# Worked steps on a three-sided interface: helices, loops and one target

The target is an HTH luxR-type domain-containing protein from Actinomycetes.

Target sequence: MRTVAAGAAILSPAVIRRLIDHVADPLAGPRRARARERLTALTGREREVALALGRGLSNAEIGAELGMSVPTAKGHVSRLLSKLDLNNRVQVALLVHDADLPD

Starting binder, the first incumbent: SSKEQDEILKELFKDDPEGKKVLKKAKNQKNHSEEEVEDFQVIFLKGLKKQGKKDPKKAKETIRRILKVVLNDDDITEEKLDKIFKFIQ

Computed backbone of the complex, before any changes:
Amino acid sequence: MRTVAAGAAILSPAVIRRLIDHVADPLAGPRRARARERLTALTGREREVALALGRGLSNAEIGAELGMSVPTAKGHVSRLLSKLDLNNRVQVALLVHDADLPD
Amino acid sequence: SSKEQDEILKELFKDDPEGKKVLKKAKNQKNHSEEEVEDFQVIFLKGLKKQGKKDPKKAKETIRRILKVVLNDDDITEEKLDKIFKFIQ
């Protein structure tokens, strides 16, 4: 798996199905307002981590940008996922995209 | 099929330096953690959004090609395709 071409690592069936499921969700009514509400419930630090994940930053890059160690950044990411009831970084990016916040 | 996926990404990231760096990184390393793969996938989603803004017709074609190549899905409806395109727009 890890030695396969870049396409197979990035364009997995699981990721593509997740995108489809996200946009087909019947509970996706006013998606932007709902996503903004969820992000508003975060602390300022948690929100910074969420936005960084939406940009595709690694834990090391998050740590460098926000002034924390890599293990500390990893801990923040883990707690953020639990608080949002999400399972992975792609789901955070989808949430941030739905909120349509200025970069 | 893996080669086709790589060709799709190369075309998507043609004018996207961030995406090109991700492709180089993904190709040059033997193993990637689950988090690294997820971060690469976030950059892919950003790339689709950029393409959708610059060239909506091409972005829709890219999505159709991805669905066919990755999911081998012959049942893709125009409605489902339009929903995905509107999401990335």

Every structure and every outcome below is computed from modeled complexes of target and binder, not measured.

## Helices 2 to 5 of the binder

Step 1 makes three mutations together, Q41F/V42S/F87M. On helix 3, the side chain of binder Q41 H-bonds to the backbone of target A9 and rests on I10 and V15, while V42 sits against G54, G56, V90 and A93. On helix 5, F87 fills a pocket of L19, H22, V23, L94 and H97, and its backbone H-bonds to H97. Gain, loss or no change from Q41F/V42S/F87M?

Prediction: Loss, and a large one. The incumbent stays. The model gives no reliable pose, so there are no new contacts to read. Serine is more polar than valine and methionine lacks phenylalanine's ring, which may both hurt, but the step cannot separate the three.

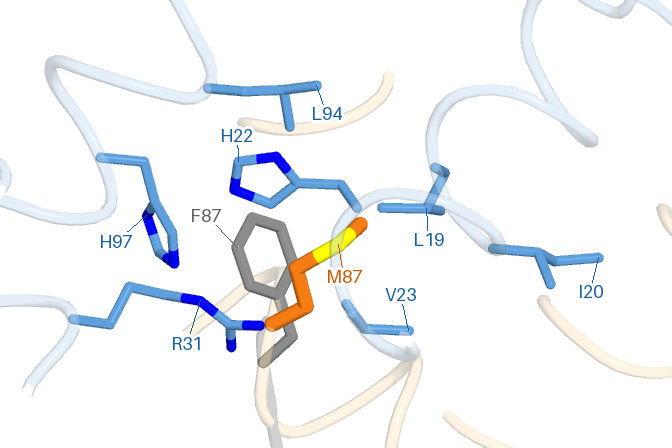
F87M laid onto the earlier design's pose, with the old side chain gray, the new one orange and target residues L19, I20, H22, V23, R31, L94 and H97 in blue. Each close-up shows one of several predicted models, with close polar atoms joined by dashes; the text counts only contacts that most of the models share.

Step 2 turns to helix 2, where binder E18 only grazes target R55. Tag the E18M variant with one of: better, worse, tie.

Prediction: Worse, by a wide margin, so the incumbent is kept. M18 lightly touches R55, G56 and L57. Elsewhere Q5 loses its H-bond to the A8 backbone, L9 loses I10 and A26 loses A6, while F40 gains L11, Q41 gains V90 and V70 gains S12. Losing a negative charge near R55 may contribute, but these contacts do not explain so large a drop.

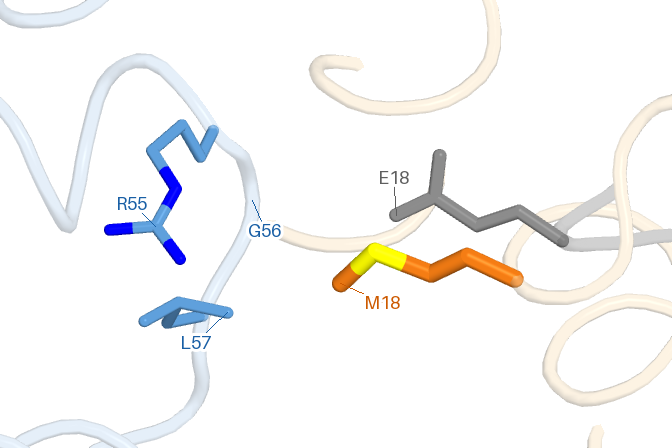
E18M, with target residues R55, G56 and L57.

Step 3 combines E38K/K49F/L67I. Binder E38, on helix 3, lies against target N88, R89 and V90, and its side chain H-bonds to the R89 backbone. K49, further along that helix, H-bonds to H97 and packs on it. L67, on helix 4, covers I20. Is E38K/K49F/L67I a gain-of-affinity substitution?

Prediction: No, affinity is about unchanged, and the incumbent remains. K38 keeps its three neighbors but not the H-bond; F49 still stacks up against H97, also without an H-bond; I67 just brushes I16. D39 loses G56, while Q41 gains an H-bond to S12, V42 gains R89 and K83 gains V23. Gains and losses may offset one another, though the share of each mutation is unknown.

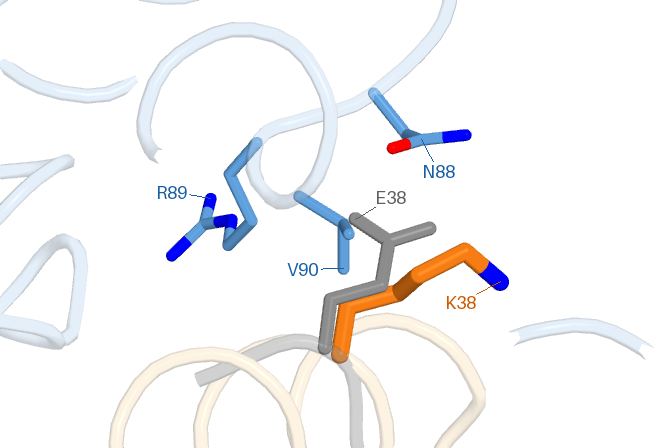
E38K, with target residues N88, R89 and V90.

## Helix 3 and its polar neighbors

Step 4 returns to binder Q41 alone, with its side-chain H-bond to the A9 backbone and its packing on target I10 and V15. What does Q41R do to the strength of the complex?

Prediction: It weakens it greatly, and the incumbent holds. No dependable pose emerges for R41. A likely reason is that a bulkier, charged side chain is a poor companion for the greasy I10 and V15.

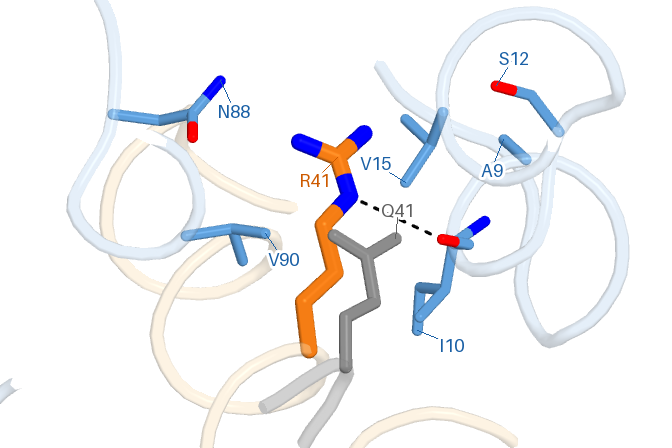
Q41R, with target residues A9, I10, S12, V15, N88 and V90.

Step 5 tries Q41Y/I43Y/V70D. Binder Q41 has the contacts just described; I43, also on helix 3, packs on target G56; V70, on helix 4, sits among L11, P13 and I16. Gain, loss or no change from Q41Y/I43Y/V70D?

Prediction: Loss, again large, with the incumbent unchanged. The variant has no trustworthy pose. Putting a charged aspartate among L11, P13 and I16 is a plausible cost, but the three mutations arrive together and none can be singled out.

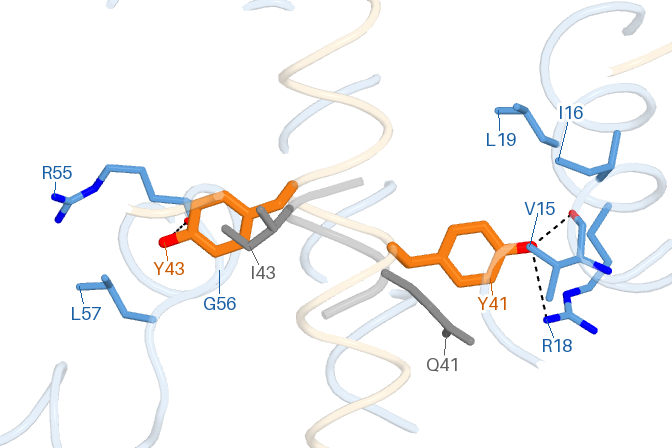
Q41Y and I43Y, with target residues V15, I16, R18, L19, R55, G56 and L57.

Step 6 changes binder E38 on its own. It packs on target N88, R89 and V90, with a side-chain H-bond to the R89 backbone. Tag the E38M variant with one of: better, worse, tie.

Prediction: Worse, by a lot; the incumbent carries on. M38 keeps all three packing partners but loses the H-bond. D39 no longer packs on R89, and K46 drops its H-bond to the R55 backbone. Methionine offers neither charge nor H-bond, which may matter here. Yet K38 in step 3 also lacked that H-bond, in a combination that tied, so the missing bond alone is not a safe explanation.

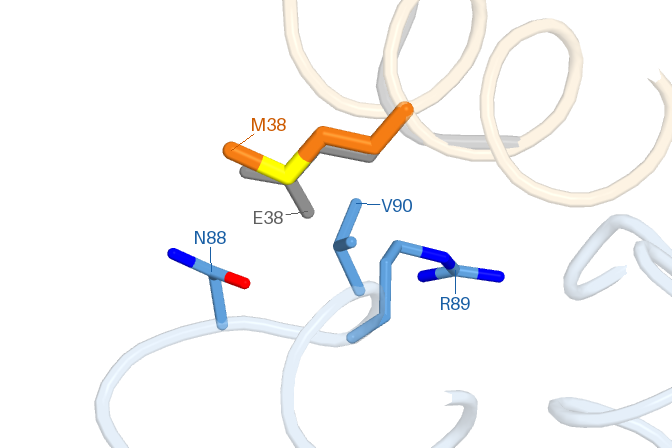
E38M, with target residues N88, R89 and V90.

Step 7 moves to binder D39, next along helix 3, which packs on target G56 and R89 and forms a salt bridge with R89. Is D39S a gain-of-affinity substitution?

Prediction: No, it reduces affinity, plainly though not drastically. The incumbent stands. S39 makes only light contact with G56, L57, S58 and R89. E38 picks up a salt bridge with R89, while E35 loses its own. The likely reason is that serine has no charge to pair with R89.

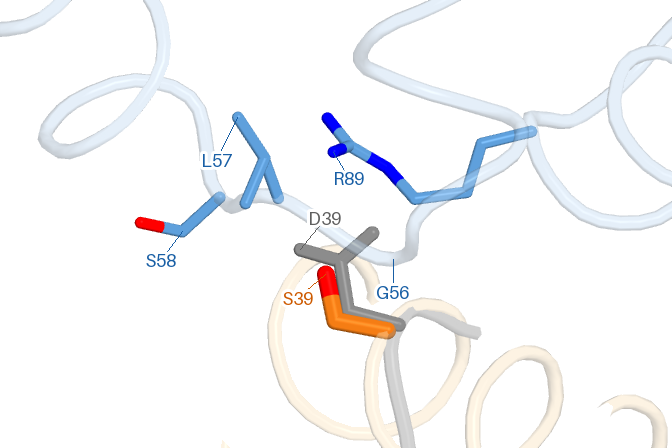
D39S, with target residues G56, L57, S58 and R89.

Step 8 makes V22I/E35R/D39K. Binder V22, on helix 2, skims target I10. E35, on helix 3, H-bonds to N59 and both packs on and salt-bridges R89; D39 packs on G56 and R89 and salt-bridges R89. What does V22I/E35R/D39K do to the strength of the complex?

Prediction: It weakens it severely, so the incumbent is retained. There is no reliable pose to inspect. Two negative side chains facing the positive R89 become positive, so repulsion is the probable reason, although V22I is not tested apart from them.

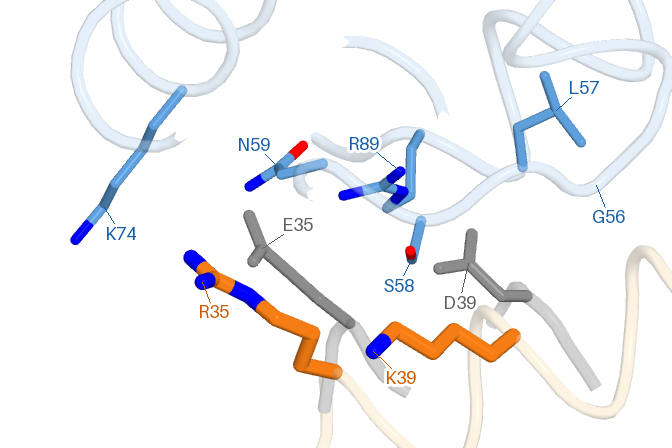
E35R and D39K, with target residues G56, L57, S58, N59, K74 and R89.

Step 9 concerns binder K46, on helix 3, whose side chain packs on target R55 and H-bonds to its backbone. Gain, loss or no change from K46D?

Prediction: Loss, a large one, and the incumbent is not replaced. D46 packs on H97 instead of R55. Q5 also loses its H-bond to the A8 backbone and L71 loses R17, while I84 gains V23. Aspartate is shorter than lysine and oppositely charged, so it probably cannot take over lysine's role at R55.

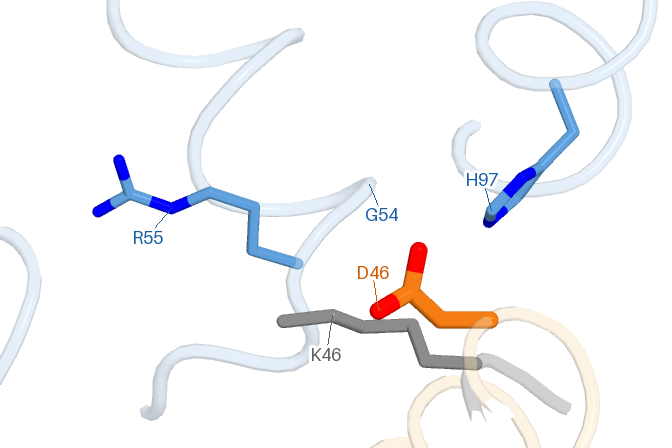
K46D, with target residues G54, R55 and H97.

## Helix 1 and the loop after helix 2

Step 10 mutates binder L9, on helix 1, which nestles against target G7, I10 and L11. Tag the L9M variant with one of: better, worse, tie.

Prediction: Worse, far worse in fact, leaving the incumbent in place. M9 comes without a dependable pose. Both side chains are greasy and similar in size, so nothing visible explains the scale of this loss.

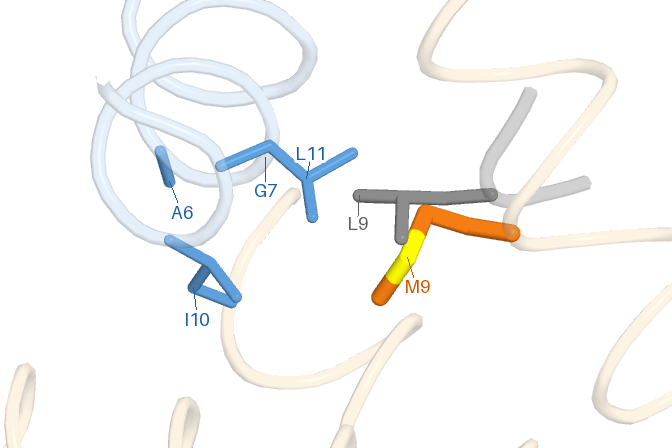
L9M, with target residues A6, G7, I10 and L11.

Step 11 stays on helix 1 with binder Q5, which packs on target G7 and L11 while its side chain H-bonds to the A8 backbone. Is Q5K a gain-of-affinity substitution?

Prediction: Yes, affinity improves, by a clear step. The variant becomes the incumbent, and K5 is carried forward. K5 keeps G7 and L11, and its side-chain H-bond moves to the L11 backbone. Lysine's longer side chain may make that new partner reachable.

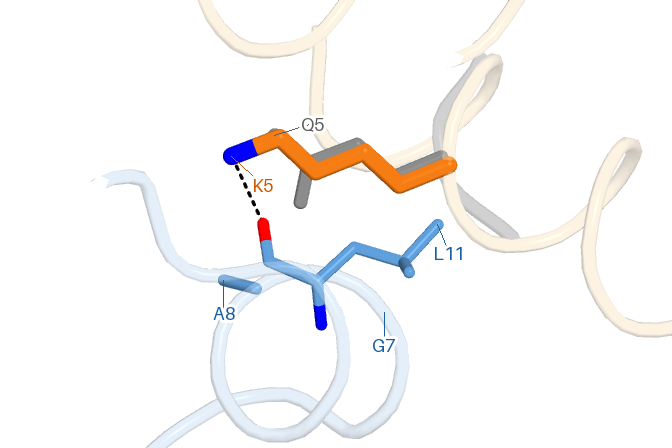
Q5K, with target residues G7, A8 and L11.

Step 12 takes the K5 design and mutates binder H32, a loop residue with no steady target contact. What does H32E do to the strength of the complex?

Prediction: It weakens it, plainly but not drastically; the K5 design remains the incumbent. E32 merely brushes target A9. Elsewhere K5 loses its H-bond to the L11 backbone, A26 loses A6 and K46 loses its H-bond to the R55 backbone. Those losses may carry the cost, but the contacts do not show why a loop mutation causes them.

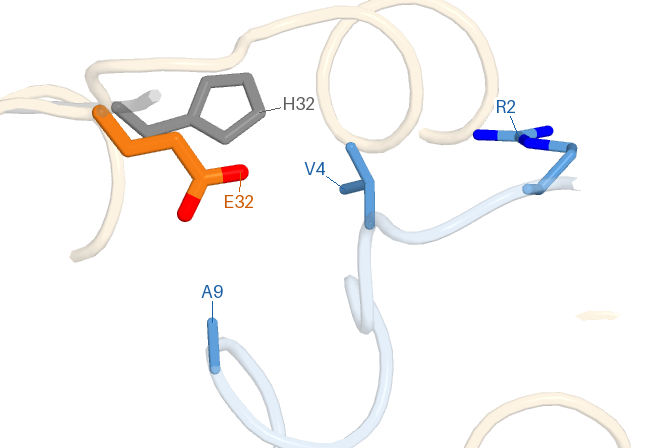
H32E, with target residues R2, V4 and A9.

## Helices 1, 2 and 5, and the loops

Step 13 mutates binder F87 alone. On helix 5, it packs on target L19, H22, V23, L94 and H97, with its backbone H-bonded to H97. Gain, loss or no change from F87Y?

Prediction: Gain, a clear one. The new incumbent carries K5 and Y87. Y87 keeps every earlier contact, adds packing on R31 and D98, and gains side-chain H-bonds to H22, D98 and the L94 backbone. Tyrosine probably helps by keeping the aromatic ring while adding a hydroxyl that suits the polar rim.

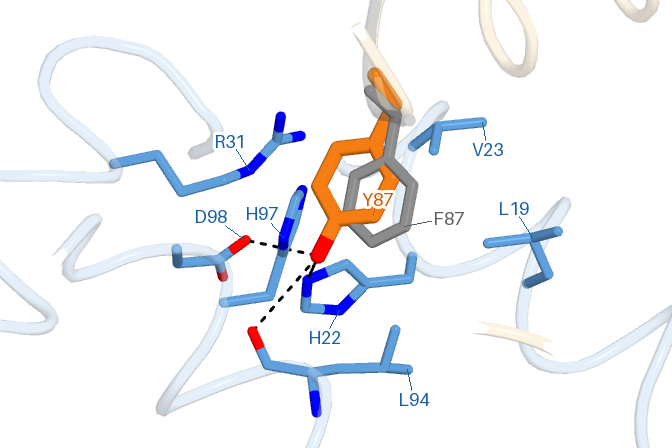
F87Y, with target residues L19, H22, V23, R31, L94, H97 and D98.

Step 14 looks at binder I84, also on helix 5, which lightly touches target L19, I20 and V23. Tag the I84R variant with one of: better, worse, tie.

Prediction: Worse, by a wide margin, so the incumbent is unchanged. No reliable pose is available. A positive charge beside three greasy residues is the likely problem.

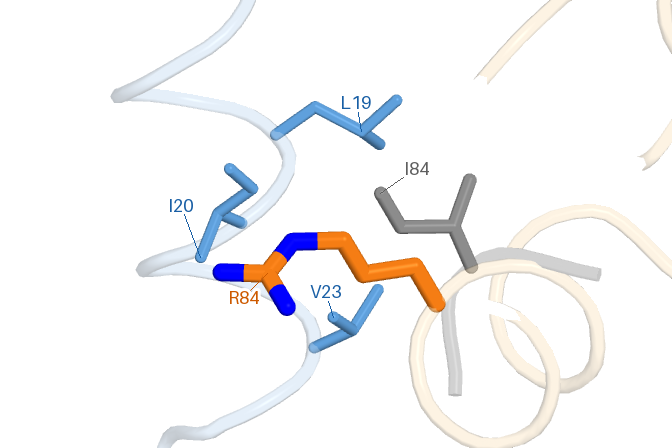
I84R laid onto the earlier design's pose, with target residues L19, I20 and V23.

Step 15 goes to helix 2, where binder L23 just reaches target A6. Is L23F a gain-of-affinity substitution?

Prediction: No, affinity is about unchanged, and the incumbent is kept. F23 packs firmly on A6, but A26 gives up that same residue and K46 loses its H-bond to the R55 backbone. The larger ring may simply trade one contact for others.

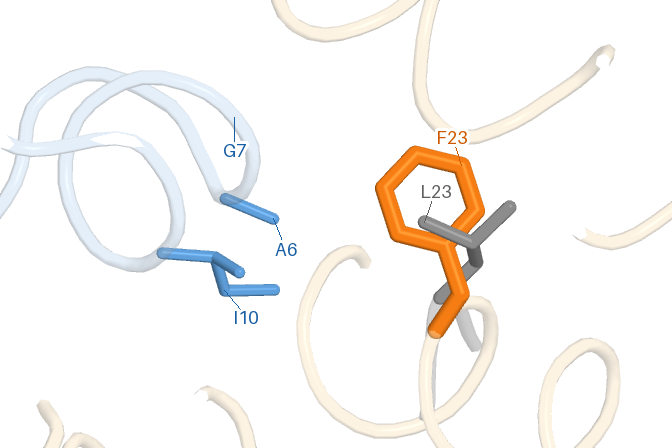
L23F, with target residues A6, G7 and I10.

Step 16 revisits binder L9, which in this incumbent packs on target I10 and L11. What does L9E do to the strength of the complex?

Prediction: It weakens it greatly; the incumbent survives. E9 still packs on L11 and H-bonds to its backbone, but loses I10. K5 loses G7, D6 loses its H-bond to the G7 backbone and A26 loses A6. Q41 gains an H-bond to R18, F44 gains V15 and L45 gains L19, evidently without making up the difference. A charged side chain probably pays a price beside I10 and L11.

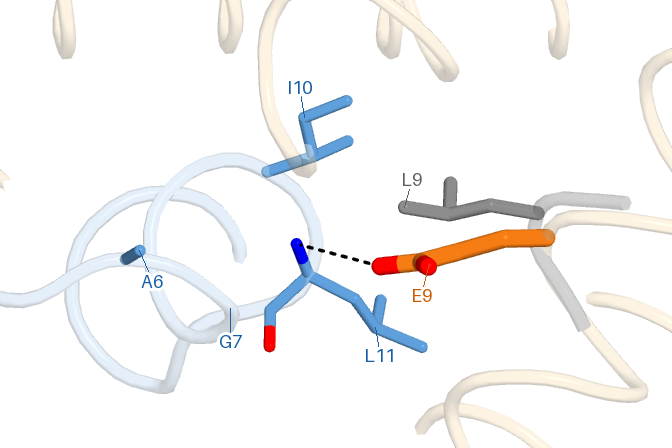
L9E, with target residues A6, G7, I10 and L11.

Step 17 combines H32Y/D75E/L81I. Binder H32 and D75 lie in loops and L81 on helix 5, and none has a steady target contact. Gain, loss or no change from H32Y/D75E/L81I?

Prediction: Gain, a clear one, and the variant becomes the incumbent. Y32 grazes target V4, while E75 and I81 still touch nothing steadily. The backbone of I88 gains an H-bond to H97. These contacts explain little of the improvement, and no single mutation can claim it.

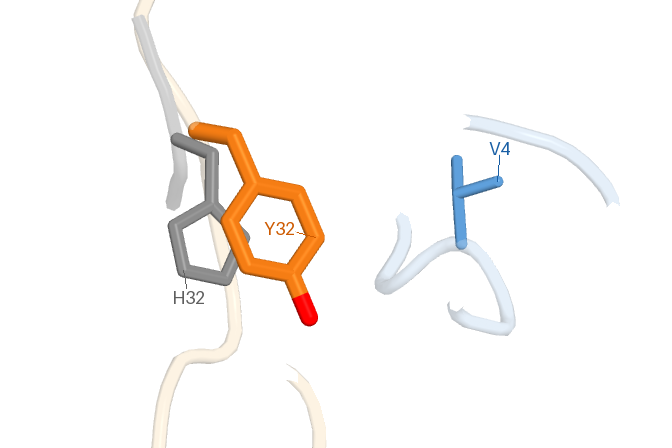
H32Y, with target residue V4.

## The design that results

The design from step 17 is the overall best, carrying Q5K, H32Y, D75E, L81I and F87Y. It is predicted to bind far better than the start.

Final binder: SSKEKDEILKELFKDDPEGKKVLKKAKNQKNYSEEEVEDFQVIFLKGLKKQGKKDPKKAKETIRRILKVVLNDDEITEEKIDKIFKYIQ

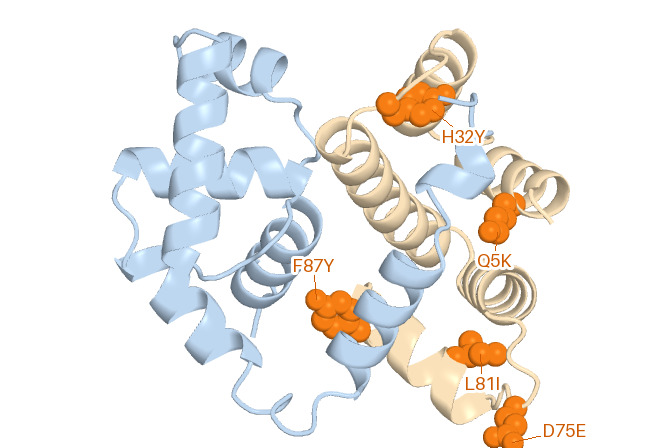
The whole final complex, with the target pale blue, the binder pale orange and the side chains that differ from the start shown as orange spheres.

## What this target wants from a binder

The predictions favor an acidic patch on helix 3 facing target R89, with N59 and K74 close by. E35 and D39 supply the negative charge there; D39S is costly, and reversing both charges goes with a severe loss, though V22I is present too. At E38, methionine does badly, while lysine is tolerated within a tied combination, so the need for glutamate is less certain.

Beside A9, I10 and V15, the predictions favor Q41, a neutral side chain that can H-bond to the target backbone. Arginine fails there alone; phenylalanine and tyrosine appear only in failing combinations. K46 is the better choice at R55, since aspartate fails.

Greasy surfaces call for greasy partners. L9 suits I10 and L11, and neither methionine nor glutamate replaces it. I84 should not become arginine near L19, I20 and V23. V70 probably belongs with L11, P13 and I16, though V70D is never tested alone.

Two positions reward extra polar reach: lysine at 5, beside G7 and L11, and tyrosine at 87, where a ring fills the pocket and a hydroxyl meets its polar rim.

Finally, light contact does not mean freedom to change. E18M and H32E both cost predicted affinity, while L23F is neutral. The gain from H32Y/D75E/L81I belongs to the set, and its cause stays open.